# Changing a minibinder against a CdiI immunity protein

The target is a CdiI immunity protein domain-containing protein from Bradymonadales, and the sequence here may be just one domain of it. Its binding site is mostly helical, with some loop, and mixes acidic, basic and aromatic side chains.

Target sequence: MNSNTERPQSLLDRWADFIRDVARGYTFTIYDYENDLSIRDHLERMFVELNSDSVSALIQQRVEVLDDVYRRVTTFVESPPWKHSRDKSDLSWWWHRVPNKLVGDLAEDLKDL

Starting binder, 64 residues: MEVEEISEEEALVARSAFRRIAERFGGDPNEYRNRRPYNPNYKLLRLEERDGRYFLIRYYEDDQ

Backbone model:
């Protein structure tokens, strides 16, 4: 059986876990942050591949709820500090955000940018 | 394996971060091993300098 819901659910769980860390204070490095943030790129790509109407709708609804939380715990920046974004002019909206709560290794890494 | 040329400014950030982690946990100050569970990404980062140019090297699961 092709378990499309299992793969998207795993990525959704990781997106949710990442957002929780950001809300509480993300303490790992900028390289870890970029790696975790890329989970949302993978989710977006998966939406293009999903063909099941009800499963796709439930997954997209959960993503929208989580995205709202991410927007609340981060702030928009016009020129984001992420290396992933440095050569791109049409970044997805999540790459334009930085955490409101800056602590730990991430805070140290961003200090010199 | 993926090799990316980076600016001197980016290299200074990487050097500072990798050295900080190596001082805290031990290990090579030119490397950073991924500390977060993830599905599709790199296992190890390496910072290298060659002839005044700087490179960030990403090693993936199958690069051993």

The starting binder lays its first helix along target Thr29, Tyr31 and an acidic patch around Asp105, while a loop reaches toward target Phe28, Asn35 and His42. Each candidate alters the baseline, the best design so far. Every structure and binding outcome here is computed, and none is measured.

## N41W

Basically, N41W leaves predicted binding where it is. Asn41 in the binder's loop rests against target Asn35, and tryptophan keeps that contact while also reaching target His42. The ring seems to fit without adding much, so the starting design remains the baseline.

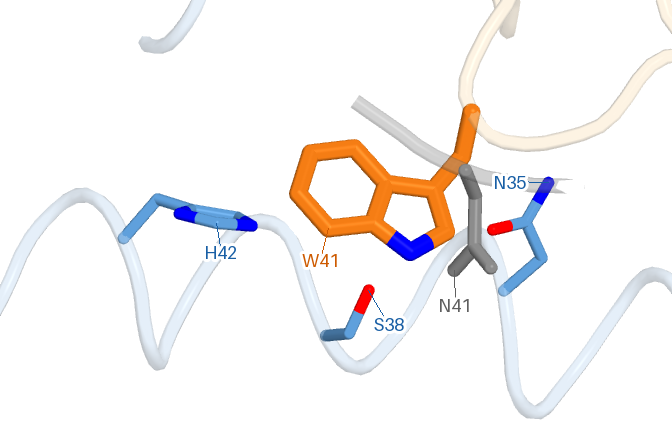
N41W near target Asn35, Ser38 and His42, with the old side chain gray, the new one orange and target residues blue. Throughout, dashed lines are the polar contacts of just the one model drawn; the discussion ignores those that don't recur across predictions.

## A14F/N34F

A14F/N34F is predicted to make the binder far less potent than the baseline. Ala14, in the binder's helix, has a backbone hydrogen bond to target Tyr31, while loop residue Asn34 only grazes target Asp32 and Asn35. With both phenylalanines, no reliable complex emerges. Crowding is plausible, but neither change can be singled out, and both are dropped.

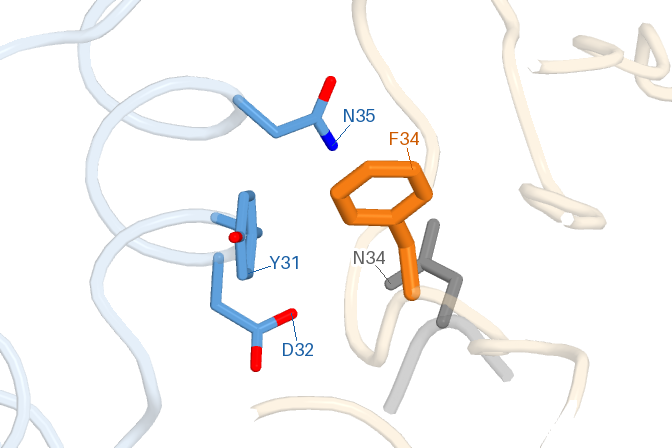
N34F with target Tyr31, Asp32 and Asn35.

## Y32Q

Once Y32Q is made, the modelled grip loosens. Tyr32, on the binder's second strand, lies against target Thr29 and Asp32 and hydrogen-bonds to the latter. Glutamine hydrogen-bonds to both but loses the packing against Asp32, suggesting that the ring's broad surface is worth more than extra polar contact. Tyrosine stays.

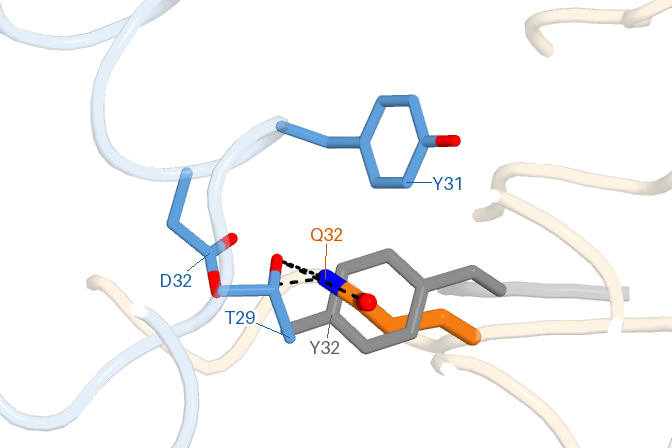
Y32Q with target Thr29, Tyr31 and Asp32.

## E10W

E10W moves predicted binding essentially nowhere. Glu10 in the binder's helix forms salt bridges with target Lys83 and Arg86. Tryptophan trades them for packing against target Ile30, Trp82, Lys83 and Leu113. The exchange appears roughly even, and the baseline stands.

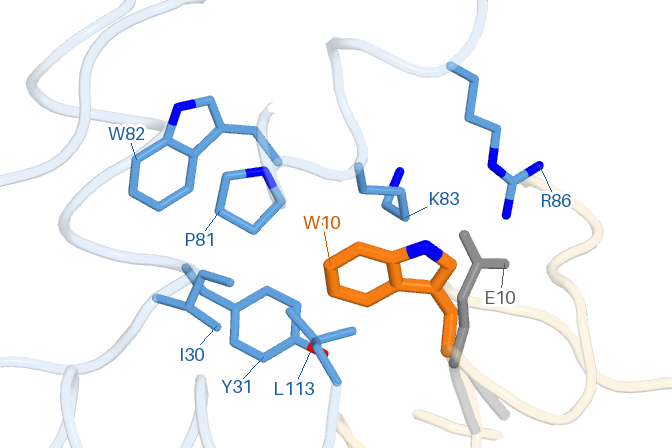
E10W among target Ile30, Trp82, Lys83, Arg86 and Leu113.

## E4K

E4K should leave the binder about as potent as the baseline, by the prediction. Glu4, on the binder's first strand, also pairs with target Lys83 and Arg86. Lysine instead lies against target His84 and hydrogen-bonds to the backbone there and at Lys83. Tolerance of a charge reversal suggests those salt bridges matter little. The change is not kept.

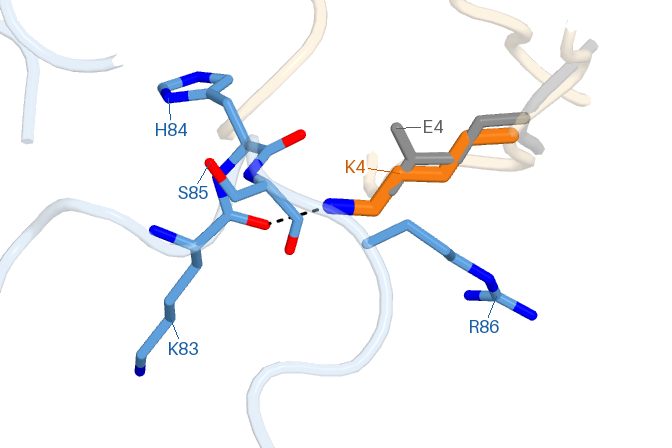
E4K beside target Lys83, His84, Ser85 and Arg86.

## S16N

With S16N, the binder is predicted to grip more tightly. Ser16 in its helix has no consistent target contact, whereas asparagine hydrogen-bonds to target Asp112. The longer side chain probably brings a donor within easier reach of that acid. S16N joins the baseline.

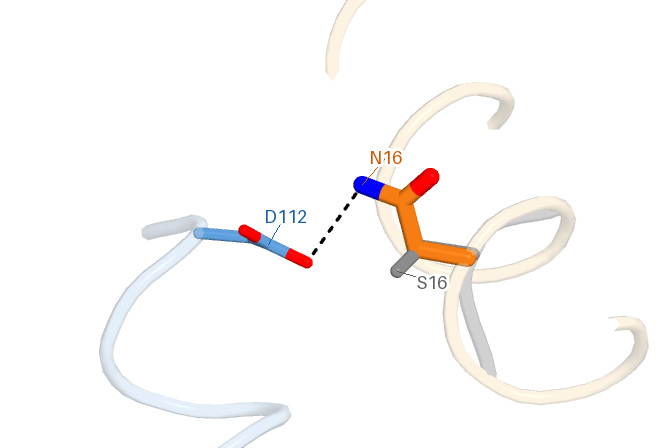
S16N with target Asp112.

## A17N/N41L

Basically, A17N/N41L sends predicted binding sharply downward. Ala17 in the binder's helix brushes target Tyr31 and Asp109, and loop residue Asn41 now hydrogen-bonds to target Asn35 and Ser38. The candidate cannot be placed with confidence and is discarded. Since position 41 accepted tryptophan earlier, crowding at 17 is a reasonable suspicion, though it is not tested alone.

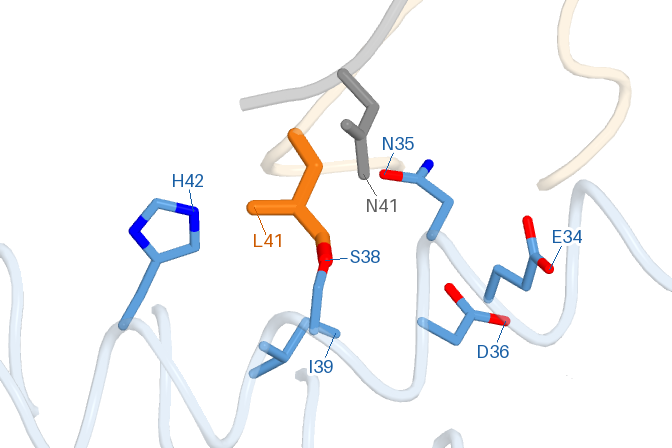
N41L near target Asn35, Ser38, Ile39 and His42.

## N34D

N34D is predicted to render the binder less potent. In place of Asn34's glancing contacts, aspartate gives the binder's loop a hydrogen bond to target Asn35 but puts a negative charge close to target Asp32. Binder Arg36 also swaps its salt bridge from target Asp21 to Asp32. Repulsion likely outweighs the new bond, and the baseline holds.

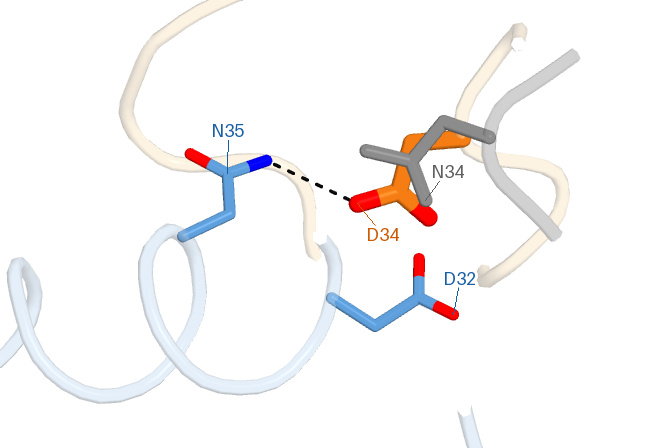
N34D beside target Asp32 and Asn35.

## R20V

Once R20V is made, the predicted grip is far looser. From the binder's helix, Arg20 forms salt bridges with target Asp105 and Asp109 and lies along Glu108. Valine has neither the reach nor the charge for that job, which probably explains why no dependable binding position is found. Arginine stays.

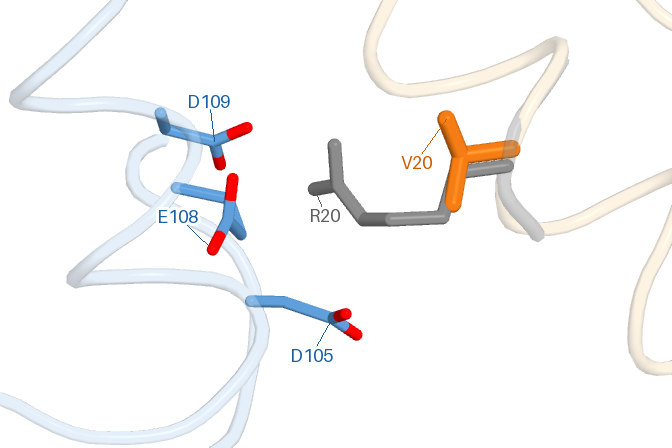
R20V facing target Asp105, Glu108 and Asp109.

## R35Y

R35Y pushes predicted binding downward. In this baseline, the binder's loop residue Arg35 only skims target Asp32, and tyrosine does the same. Binder Asn41 loses its packing against target Asn35, but the contacts offer no clear explanation. The change is dropped.

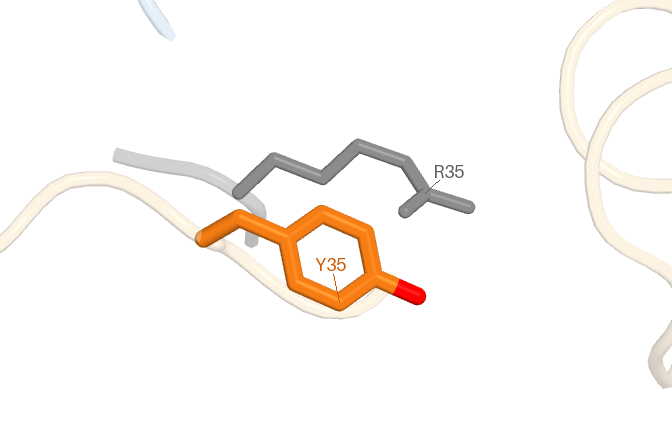
R35Y, with no target residue close enough to be drawn.

## A14E/F18K

A14E/F18K is expected to leave the binder much less potent. Both positions in the binder's helix meet target Tyr31, Ala14 through its backbone and Phe18 through its ring. With the new residues, the modelled complex becomes unreliable. Charged side chains probably suit this aromatic neighborhood poorly, though their separate effects are unknown. Neither is kept.

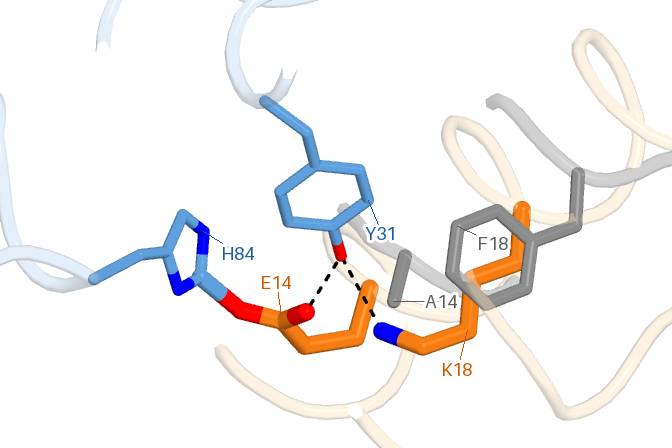
A14E/F18K with target Tyr31 and His84.

## E10Q/N39H

With E10Q/N39H in place, the modelled grip tightens. Binder position 10 gives up its salt bridge to target Arg86 and just brushes Tyr31. In the binder's loop, Asn39 had only fleeting contact with target Asn4, Thr5 and Arg14. Histidine nestles against target Ile39 and His42, hydrogen-bonds to His42 and makes a backbone hydrogen bond with target Asn35.

Elsewhere, binder Arg58 gains a salt bridge to target Glu34. The loop's new contacts look helpful, but this candidate cannot divide the credit. Both changes enter the baseline.

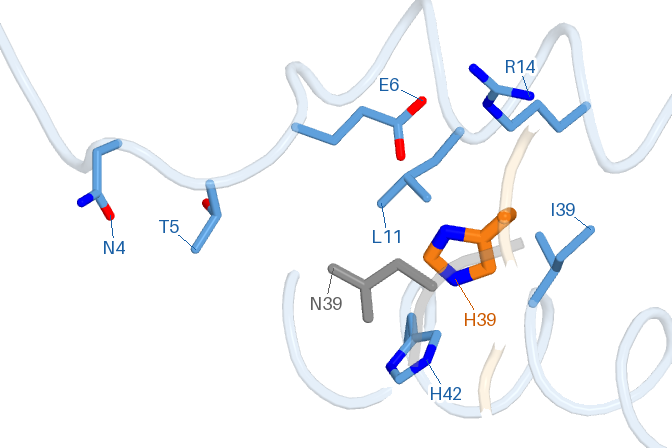
N39H with target Asn4, Thr5, Arg14, Ile39 and His42.

## R35Y/R58W

Basically, R35Y/R58W drives predicted binding far down. Binder Arg35 now lies against target Phe28, pairs with Asp105 and makes a backbone hydrogen bond with Asp32, while tyrosine holds no lasting contact. On the binder's fourth strand, Trp58 replaces the salt bridge to target Glu34 with packing against Tyr31. R35Y already hurt on its own, so the tryptophan's share is unclear. Both arginines stay.

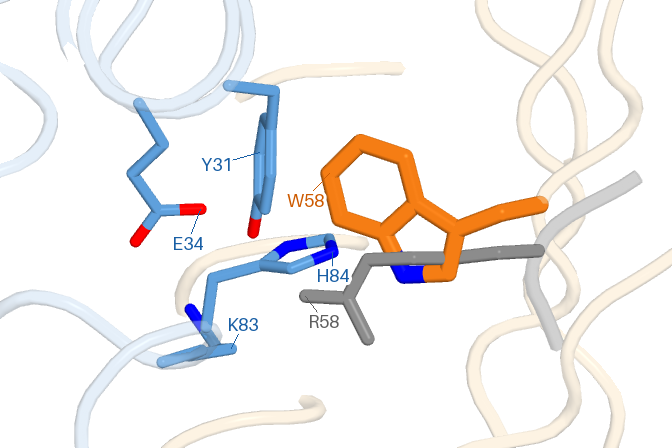
R58W near target Tyr31, Glu34, Lys83 and His84.

## N34I

N34I is predicted to make the binder more potent. Where Asn34 hardly met the target, isoleucine settles against target Tyr31 and Asn35. Further along the binder's loop, Pro37 and Tyr38 gain hydrogen bonds with target Arg14 and Asn35, although some other contacts fade.

A medium-sized hydrophobic side chain seems to fill this space without aspartate's repulsion or phenylalanine's bulk, though the latter was only tried in a pair. N34I is carried forward.

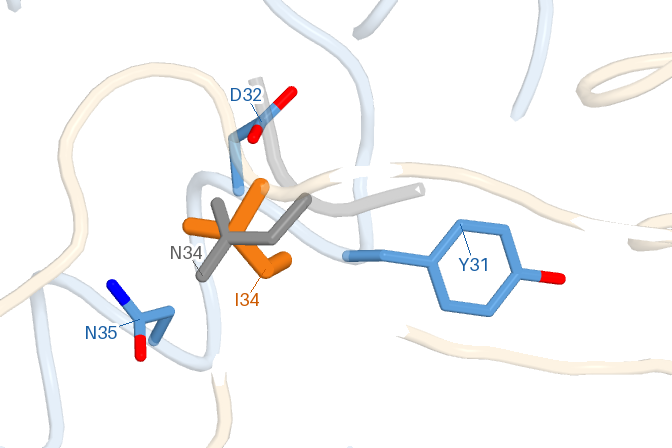
N34I with target Tyr31, Asp32 and Asn35.

## R36Y

Once R36Y is made, the binder is expected to hold on more loosely. Its loop residue Arg36 pairs with target Asp21 and rests against Phe28, and tyrosine keeps neither contact. Binder Pro37 and Tyr38 also lose touch with target Arg14, suggesting that the arginine helps seat the loop. The baseline is unchanged.

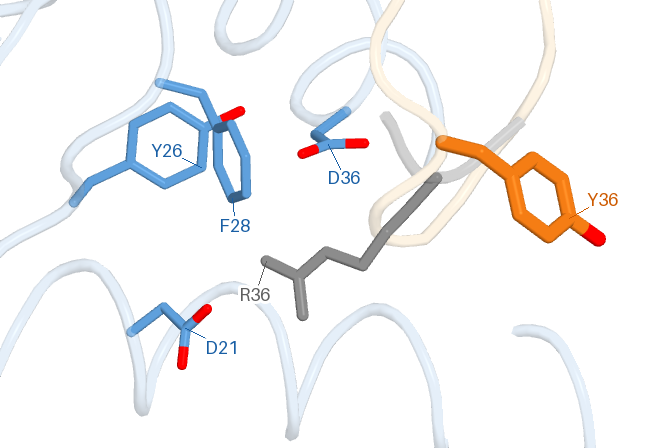
R36Y near target Asp21, Tyr26, Phe28 and Asp36.

## Y42E

Y42E has little effect on predicted binding. Tyr42 in the binder's loop leans on target Asn35, whereas glutamate forms a salt bridge with target Lys83. Contacts from binder Arg36, Pro37 and Tyr38 fall away, perhaps cancelling the gain. The change is not adopted.

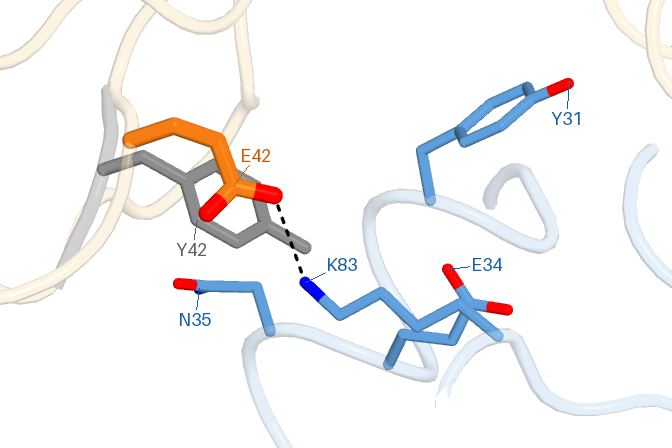
Y42E with target Tyr31, Glu34, Asn35 and Lys83.

## R20I

R20I renders the binder far less potent in the prediction. Arg20's salt bridges to target Asp105 and Asp109 disappear, along with its packing against Glu108, and isoleucine finds no stable contact. As with valine, a hydrophobic branch seems a poor match for this acidic patch. Arg20 remains.

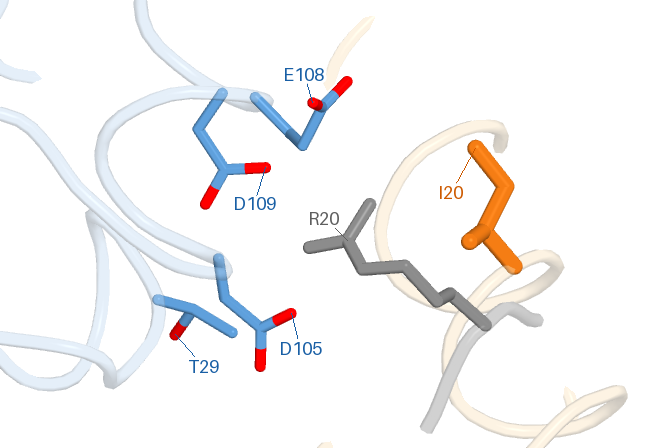
R20I opposite target Thr29, Asp105, Glu108 and Asp109.

## Q10E

After Q10E, the computed grip is about as tight as the baseline's. Binder Gln10 now rests against target Arg86, and glutamate keeps that contact while restoring salt bridges to target Lys83 and Arg86. Some loop contacts are lost. This neutral reversal hints that N39H supplied the earlier paired gain, although the background has since changed. Gln10 stays.

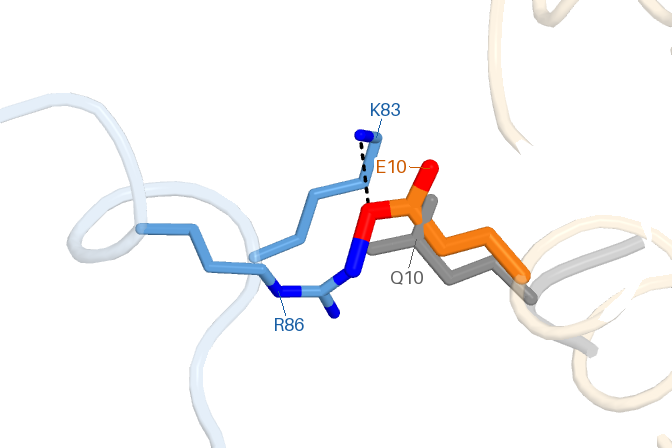
Q10E beside target Lys83 and Arg86.

## R20E/P37D

Basically, R20E/P37D pushes predicted binding steeply downward. Binder Arg20 pairs with target Asp105 and Asp109, while the backbone of loop residue Pro37 hydrogen-bonds to target Arg14. No trustworthy arrangement emerges with the new acids. Glutamate facing an acidic patch is a likely cause, given the other results at 20, but P37D's effect is not isolated. Both are dropped.

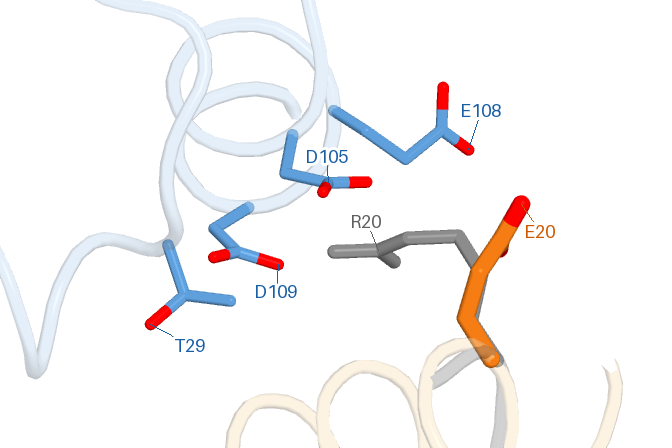
R20E laid onto the earlier design's pose, with target Thr29, Asp105, Glu108 and Asp109.

## The resulting design

The best design is the N34I candidate, which carries E10Q/S16N/N34I/N39H relative to the start. Its predicted binding is far better than the starting binder's, and its interface is modelled with confidence.

Final sequence: MEVEEISEEQALVARNAFRRIAERFGGDPNEYRIRRPYHPNYKLLRLEERDGRYFLIRYYEDDQ

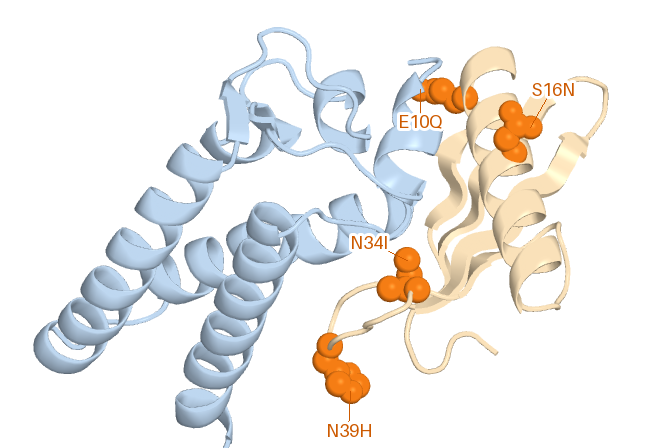
The whole final complex, with the target pale blue, the binder pale orange and side chains that differ from the start as orange spheres.

## What this target wants

Above all, the predictions favor a long, positive side chain at binder position 20, where arginine meets target Asp105 and Asp109, with binder Arg24 alongside. Every candidate that replaces Arg20 fares far worse. They also favor keeping the binder's loop arginines, Arg35 against target Phe28 and Asp32, and Arg36 paired with target Asp21. Tyrosine serves poorly at both.

Around target Thr29, Tyr31 and Asp32, the predictions favor close packing, with an aromatic ring at binder position 32 and a medium-sized hydrophobic residue at 34. An acid at 34 is best avoided. Binder Ala14 and Phe18 are safest left alone, as is Ala17, though that evidence comes only from paired changes.

The loop adds further contact through binder Tyr38, which lies against target Leu11, Arg14, Asn35, Ile39 and His42 in the final model. Asparagine at binder position 16 and, less certainly, histidine at 39 are favored too, although neither shows a steady contact in that model. Binder positions 4, 10, 41 and 42 each tolerate a very different side chain, and adding salt bridges to target Lys83 or Arg86 brings no predicted gain.